Mutating a minibinder against a DUF664 protein from Chloroflexota

The target was a DUF664 domain-containing protein from Chloroflexota, possibly just one domain of it. Its binding site comprised an N-terminal strand, the loop after it and an adjoining helical surface.

Target sequence: MVYEAESGQRRWLLKAVRESSGELFSQFQGVNETALRWRPARGEWCLKEVAAHLRDAELLYQRQIELIVREPEPRLPHEPIDVLPSENDYRDEPLQRLLQEYEEAREETVWLLRMLGEDEWQRCGLHPYRGRISLYDIARELHEHDLEHLYQARRLRESLLARR

Starting 82-residue minibinder: MRVTQLSKNTFLVEFEYEDKNGKKRKRTVLYETSDSDITLEDVAFDVEYMASHLKYQEKFGEGSFEEISGNKNKRIRVIEEE

This is the structural model for those sequences.
Amino acid sequence: MVYEAESGQRRWLLKAVRESSGELFSQFQGVNETALRWRPARGEWCLKEVAAHLRDAELLYQRQIELIVREPEPRLPHEPIDVLPSENDYRDEPLQRLLQEYEEAREETVWLLRMLGEDEWQRCGLHPYRGRISLYDIARELHEHDLEHLYQARRLRESLLARR
Amino acid sequence: MRVTQLSKNTFLVEFEYEDKNGKKRKRTVLYETSDSDITLEDVAFDVEYMASHLKYQEKFGEGSFEEISGNKNKRIRVIEEE
């Protein structure tokens, strides 16, 4: 038997963003506070800063999605996703709070996207750098953003193990 | 993506992926599983999800495709084409 599939379907995206967020969440397990705060070099993030960024980015994606649902072609809020966290803002926050907020926000994002049909998924907003983007584009970016930070986090963990 | 069932538990999967430079590439893998109830759609999802990892693995210098597939009693082996 032969099966042919098109890429990027809603069902695939919804499952993929849950899978990728779960893989990310697992990277923070079993890491002590000293290791969580360790930066491999000047200008690079520690694991705790990655977690804080994931939380903040998710809230931004949620605002973008909510605007697209509410109005036709809204101007979307945006922030540079690679902005380094302030040392005082993130390293002093408890990891468990950061992860809980990230996980709850992702669950809400998936719930919202799952409730929407094809007509809503094709609705677009106006992003200052990406132009006209749909909910498909945002869901795809959620998954890709997770993967970028997943591999960043994996490299941090490998570096911590090698420092033994 | 194209999934061809070779046996009850073995599938040939032809797919496209994006390399670290954003270029579309094609790859063929052999997908083997102990799950006798697996569907062709399940196989397609697994391979597409793992394929989404490939550009990041290349960018960050990590692992083989099989290391992404995880722990679902499956084995995926690359069969390259010229």
């Amino acid at each position: 038997m032969v099966y042919e599939a098109e890429s990027g379907q809603r069902r695939w995206l919804l499952k993929a963003v849950r899978e990728s967020s779960g893989e990310l969440f697992s990277q923070f397990q079993g890491v002590n506070e000293t290791a969580l705060r360790w930066r491999p070099a000047r200008g690079e993030w520690c694991l705790k800063e990655v977690a804080a960024h994931l939380r903040d980015a998710e809230l931004l994606y949620q605002r973008q999605i909510e605007l697209i649902v509410r109005e036709p072609e809204p101007r979307l809020p945006h922030e540079p996703i690679d902005v380094l966290p302030s040392e005082n803002d993130y390293r002093d926050e408890p990891l468990q709070r950061l992860l809980q907020e990230y996980e709850e926000a992702r669950e809400e994002t998936v719930w919202l996207l799952r409730m929407l049909g094809e007509d809503e998924w094709q609705r677009c907003g106006l992003h200052p750098y990406r132009g006209r983007i749909s909910l498909y584009d945002i869901a795809r970016e959620l998954h890709e953003h997770d993967l970028e930070h997943l591999y960043q986090a994996r490299r941090l963990r490998e570096s911590l193990l090698a420092r033994r | 993506m194209r999934v061809t069932q070779l046996s009850k538990n073995t599938f040939l999967v032809e797919f496209e992926y994006e390399d670290k430079n954003g270029k579309k590439r094609k790859r063929t893998v052999l997908y083997e599983t102990s799950d006798s109830d697996i569907t062709l759609e399940d196989v397609a999802f697994d391979v597409e999800y793992m394929a989404s990892h490939l550009k990041y693995q290349e960018k960050f210098g990590e692992g083989s495709f099989e290391e992404i597939s995880g722990n679902k009693n499956k084995r995926i082996r690359v069969i390259e084409e010229e």

The binder's first strand paired with the target's Met1 to Ala5. Its first helix ran from the target's Tyr3, past Trp12 to Glu23, and on to the stretch from His143 to Arg155. Every complex described here was modeled, and every binding outcome is a prediction rather than a measurement. All mutations were in the binder and were made on the best design so far, initially the starting one.

The first design, A44R, replaced a helix alanine resting against the target's Tyr3. The calculation showed no real preference. Arginine found no lasting partner, and the binder's Met1 lost its backbone hydrogen bond to the target's Ala5, apparently at little cost. Alanine stayed.

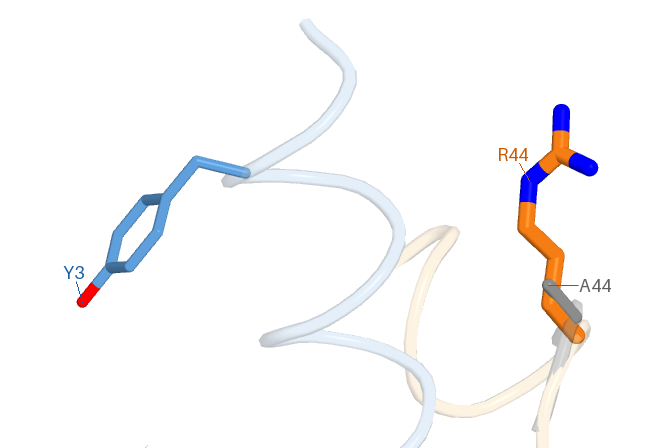
A44R beside the target's Tyr3, with the old side chain in gray, the new one in orange and target residues in blue. Each close-up shows one of several predicted models, with close polar atoms joined by dashes; only those that persist from model to model count as bonds in the text.

R2K/F60L changed both ends of the interface. Arg2 had touched the target's Val2 and formed a salt bridge with Glu4, while Phe60 lay against the target's Tyr151 and Arg155. The pair performed about the same in silico and was not kept. Neither replacement held on to the target, a loss of contacts that leaves the even result unexplained.

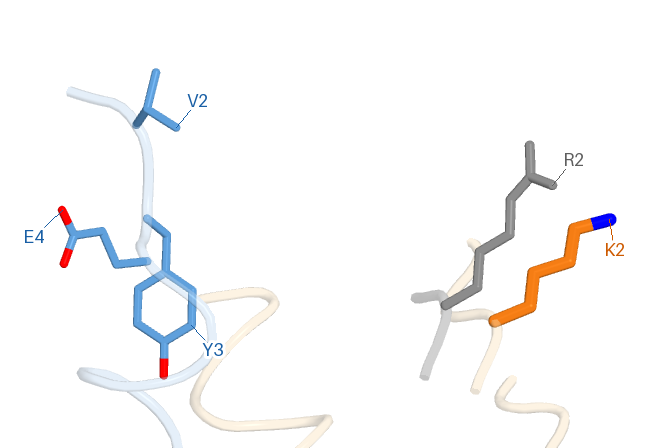
R2K with the target's Val2, Tyr3 and Glu4.

I68D put a charge on a loop position where isoleucine had only grazed the target's Tyr151. Predicted binding was essentially unchanged. The aspartate made no persistent contact, suggesting that this position contributed little either way, and isoleucine was retained.

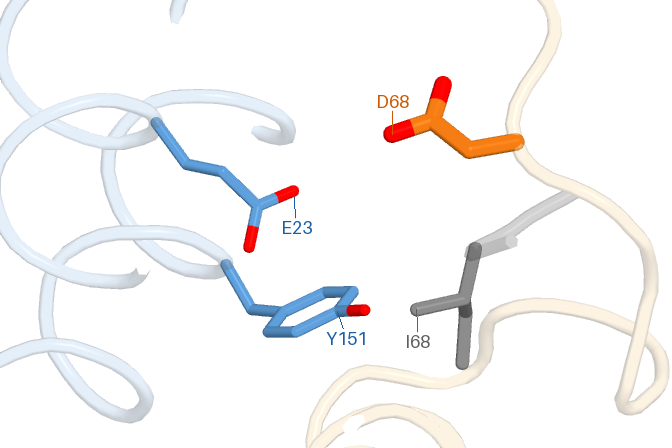
I68D with the target's Glu23 and Tyr151.

In T4W/L40V, the outgoing Thr4 had touched the target's Val2, and Leu40 had leaned on its Met1 and Tyr3. By the model, this design was about as likely to bind as the start. Tryptophan did not engage, valine reached only the target's Met1, and backbone hydrogen bonds were lost at both ends of the strand pairing. Some fraying there seemed tolerable, but neither mutation was carried forward.

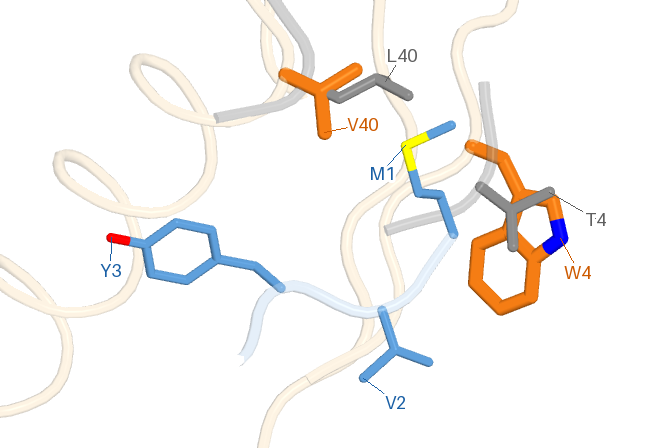
L40V and T4W with the target's Met1, Val2 and Tyr3.

Y49F removed the hydroxyl from a tyrosine that sat among the target's Ala16, Glu19, Ser20, Glu23 and His143, hydrogen bonding to Glu23 and the Ser20 backbone. The calculation neither favored nor disfavored it, so tyrosine remained. Phenylalanine gave up the hydrogen bonds but kept the same neighbors, implying that the ring mattered more than its hydroxyl.

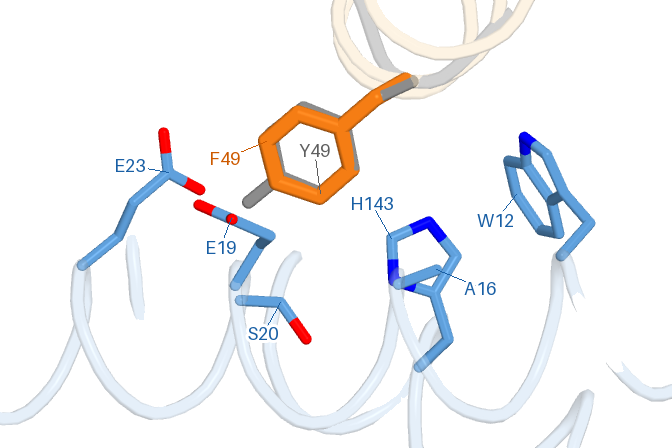
Y49F among the target's Trp12, Ala16, Glu19, Ser20, Glu23 and His143.

Next came L40M/E48M. Leu40 had contacted the target's Met1 and Tyr3, and Glu48 had lain against its Ser7 and Trp12 with a hydrogen bond to the Gly8 backbone. The pair was predicted to stabilize the complex and became the best design so far. Met40 added the target's Val2 to its neighbors, while Met48 gave up the hydrogen bond and touched Glu6 as well as Ser7 and Trp12. The binder's Lys55 also gained a salt bridge with the target's Glu144. Flexible, nonpolar side chains plausibly fitted this surface better, with less cost for shedding water than glutamate, though the credit could not be divided between them.

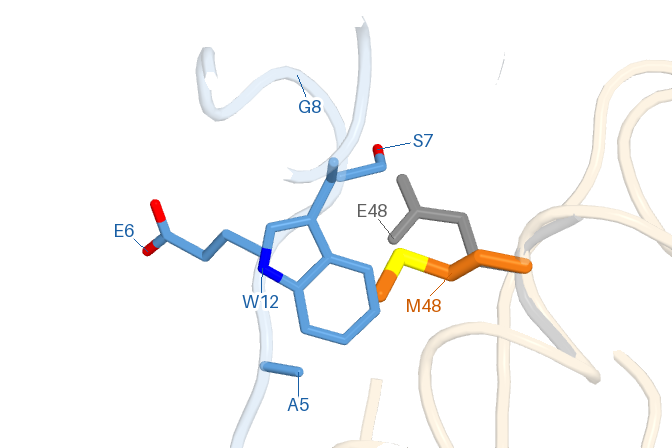
E48M with the target's Ala5, Glu6, Ser7, Gly8 and Trp12.

K55Y/K59H exchanged two lysines that formed salt bridges with the target's Glu144 and Glu148, respectively. It underperformed in silico and was dropped. Neither ring established a contact, and the binder's Tyr56 and Phe60 slipped off those same glutamates. Losing positive charge opposite an acidic patch was a likely cause, although neither lysine was tested alone.

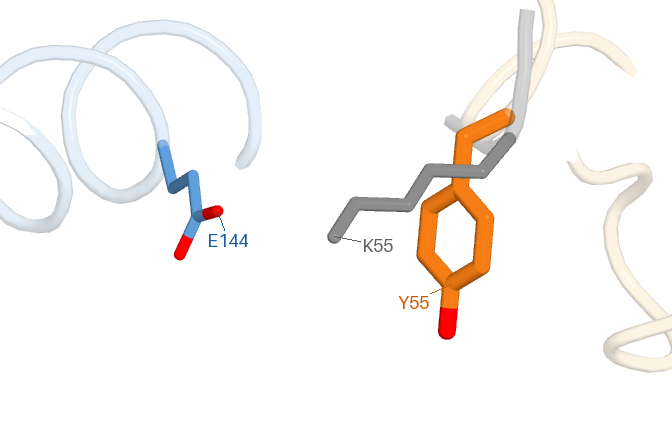
K55Y and the target's Glu144.

M40K swapped out the methionine covering the target's Met1, Val2 and Tyr3. The model rated it less likely to bind, so methionine stayed. Lysine made no stable contact, and the nearby strand pairing loosened. Since leucine, valine and methionine had all stayed in touch with this patch, the charge was probably the problem.

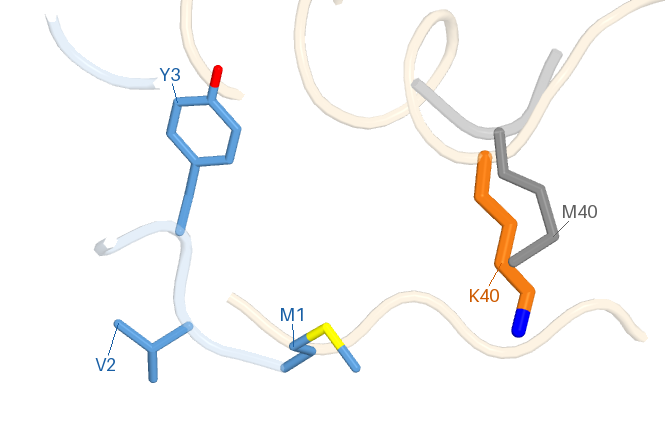
M40K with the target's Met1, Val2 and Tyr3.

E62L altered the loop following the helix, where Glu62 touched the target's Tyr151 and sat close to the like charge of its Glu158. The calculation strongly favored the mutation, making this the best design so far. Leucine nestled among the target's Tyr151, Arg154, Arg155 and Glu158, and the binder's Glu67 picked up a salt bridge to Arg154. The gain probably combined relief of repulsion with better packing, since the carbon stems of charged residues can offer leucine a nonpolar surface.

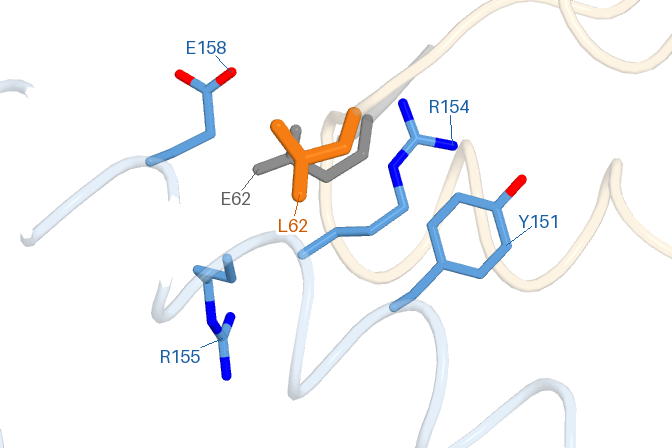
E62L with the target's Tyr151, Arg154, Arg155 and Glu158.

M40V/Y56E shortened the methionine over the target's Met1, Val2 and Tyr3 and replaced Tyr56, which lay along the target's Glu144, Leu147, Glu148 and Tyr151 and hydrogen bonded to the Glu144 backbone. The pair was predicted to destabilize the complex severely and was discarded. Valine lost only the target's Val2. Glu56 lost Glu144 and brought a negative charge near Glu148, whose salt bridge with the binder's Lys59 disappeared. Glu56 was the likelier culprit, as valine had been tolerated earlier.

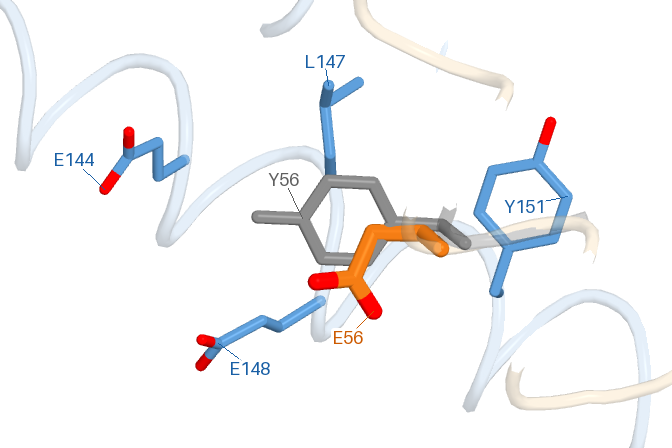
Y56E with the target's Glu144, Leu147, Glu148 and Tyr151.

R2Q neutralized the arginine that touched the target's Val2 and paired with its Glu4. In silico it ran level with the best design so far, which was kept. Glutamine preserved the Val2 contact without the salt bridge, so that charge pair appeared dispensable, consistent with the earlier lysine variant.

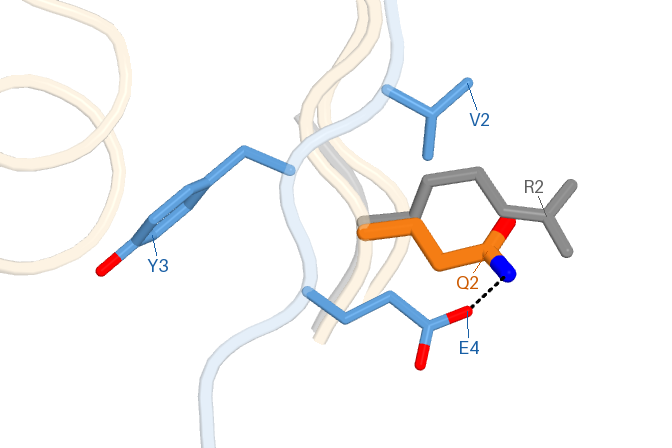
R2Q with the target's Val2, Tyr3 and Glu4.

G63T/E67M changed two loop residues near the target's Arg154, which Gly63 brushed and Glu67 held in a salt bridge. This design was far less likely to bind, by the model, and was set aside. Neither new residue engaged the target, and the binder's Phe60 came off the target's Arg155. The missing salt bridge, a loop strained by replacing glycine, or both could have been responsible.

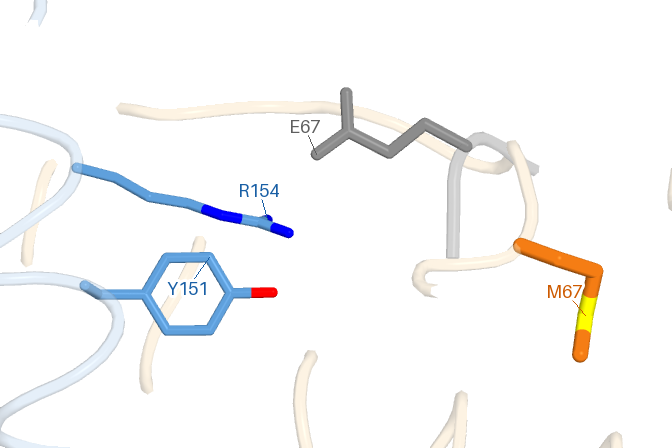
E67M with the target's Tyr151 and Arg154.

V3W/T4Y placed aromatic residues in the binder's first strand. Val3 had met the target's Tyr3 through both packing and backbone hydrogen bonding, whereas Thr4 by now only skimmed its Met1 and Val2. The calculation disfavored the pair, and it was not kept. Trp3 touched the target's Met1 instead, Tyr4 found no partner, and the backbone pairing came apart in the middle as well as at the ends. Because a bulky residue had been tolerated at position 4, suspicion fell mainly on Trp3.

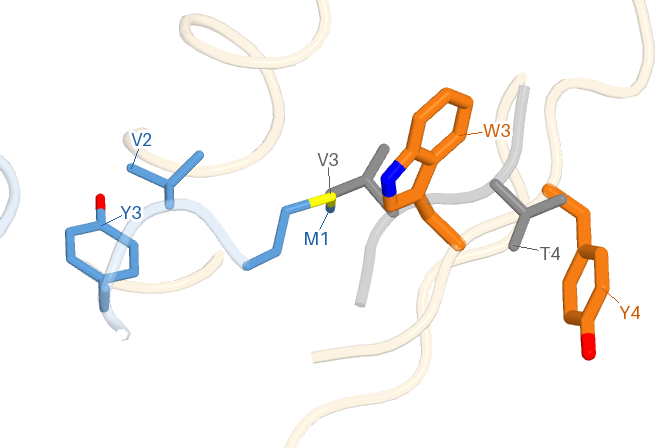
V3W and T4Y with the target's Met1, Val2 and Tyr3.

G63M replaced only the loop glycine that brushed the target's Arg154. It was predicted to destabilize the complex, so glycine remained. Methionine gained no contact, the binder's Leu62 withdrew from the target's Arg155 and Glu158, and the binder's Glu67 lost its salt bridge. Glycine can adopt backbone shapes that other residues resist, and it may have let the loop position both residues. That would also fit the threonine variant.

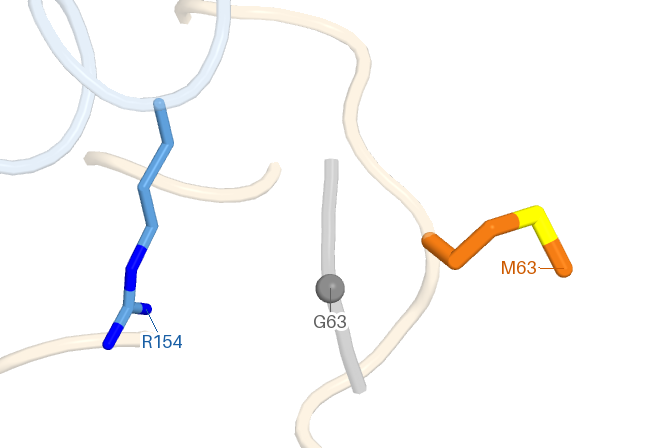
G63M and the target's Arg154.

Y56E was then made alone, again removing the tyrosine spanning the target's Glu144, Leu147, Glu148 and Tyr151. It underperformed by a wide margin in silico and was dropped. Glutamate lost the hydrogen bond and packing with Glu144, and the binder's Lys59 and Phe60 both let go of the target's Glu148. This mutation was thus enough by itself for a large predicted loss, probably because it traded a broad ring for an acid on an already acidic surface.

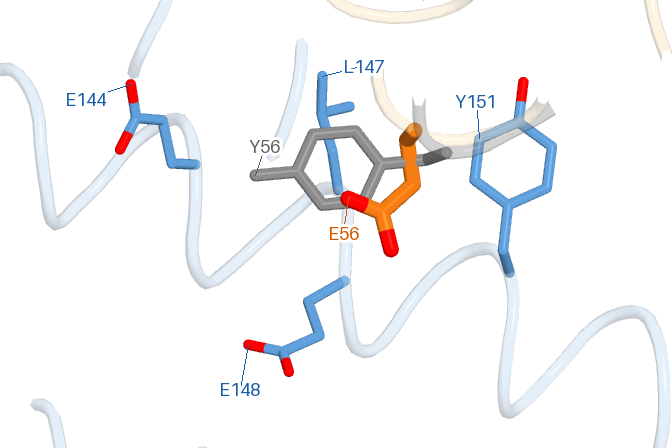
Y56E with the target's Glu144, Leu147, Glu148 and Tyr151.

Y49F/K55L again removed the hydroxyl bonded to the target's Ser20 and Glu23, together with a lysine that now made only glancing contact with the target's Glu144. The pair was disfavored by the calculation and was not adopted. Phe49 lost the hydrogen bonds and, this time, the target's His143, against which the binder's Ser52 also stopped packing. Leu55 made no contact, and the binder's Glu67 lost its salt bridge. Y49F alone had been neutral, which pointed toward the missing lysine, but that test was on a different background, so the cause remained uncertain.

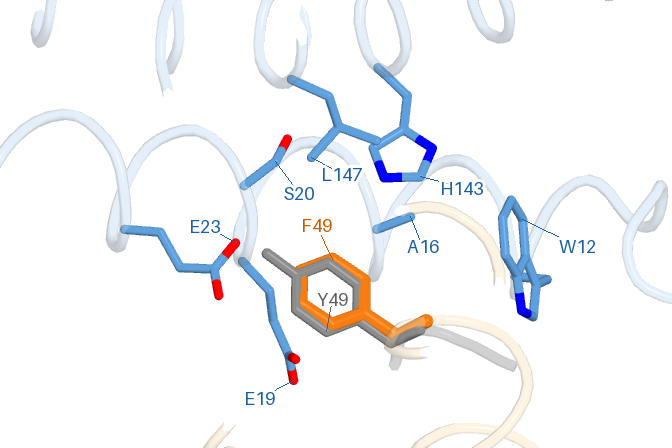
Y49F among the target's Trp12, Ala16, Glu19, Ser20, Glu23, His143 and Leu147.

The best design overall was L40M/E48M/E62L. It far outperformed the start in silico, and its interface was predicted with confidence.

Final sequence: MRVTQLSKNTFLVEFEYEDKNGKKRKRTVLYETSDSDITMEDVAFDVMYMASHLKYQEKFGLGSFEEISGNKNKRIRVIEEE

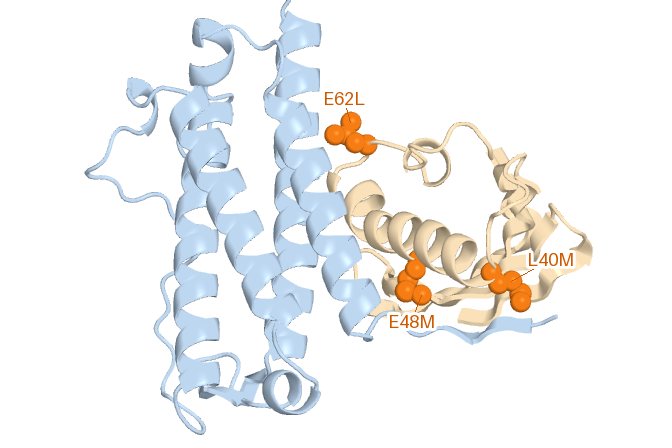
The final complex, with the target in pale blue, the binder in pale orange and side chains that differ from the start as orange spheres.

For this target, the predictions favored a paired strand followed by a helix and loop rich in nonpolar and aromatic contacts. At the target's N-terminus, they favored a compact Val3, a nonpolar residue at binder position 40 and, in combination with Met40, a methionine at 48 against the target's Trp12. The binder's Phe45, Ser52 and His53 also lined the modeled interface but were never varied. Position 49 accommodated either aromatic ring tried, while Tyr56 was strongly preferred to glutamate. Lysines at 55 and 59, taken together, suited the target's Glu144 and Glu148. In the loop, the predictions favored leucine at 62, glycine at 63 and, less certainly, glutamate at 67 facing the target's Arg154.

The calculations argued against acidic residues at binder positions 56 and 62, lysine at 40, bulky rings at both 3 and 4, and replacing Gly63. They were largely indifferent to the mutations tried at positions 2, 44 and 68.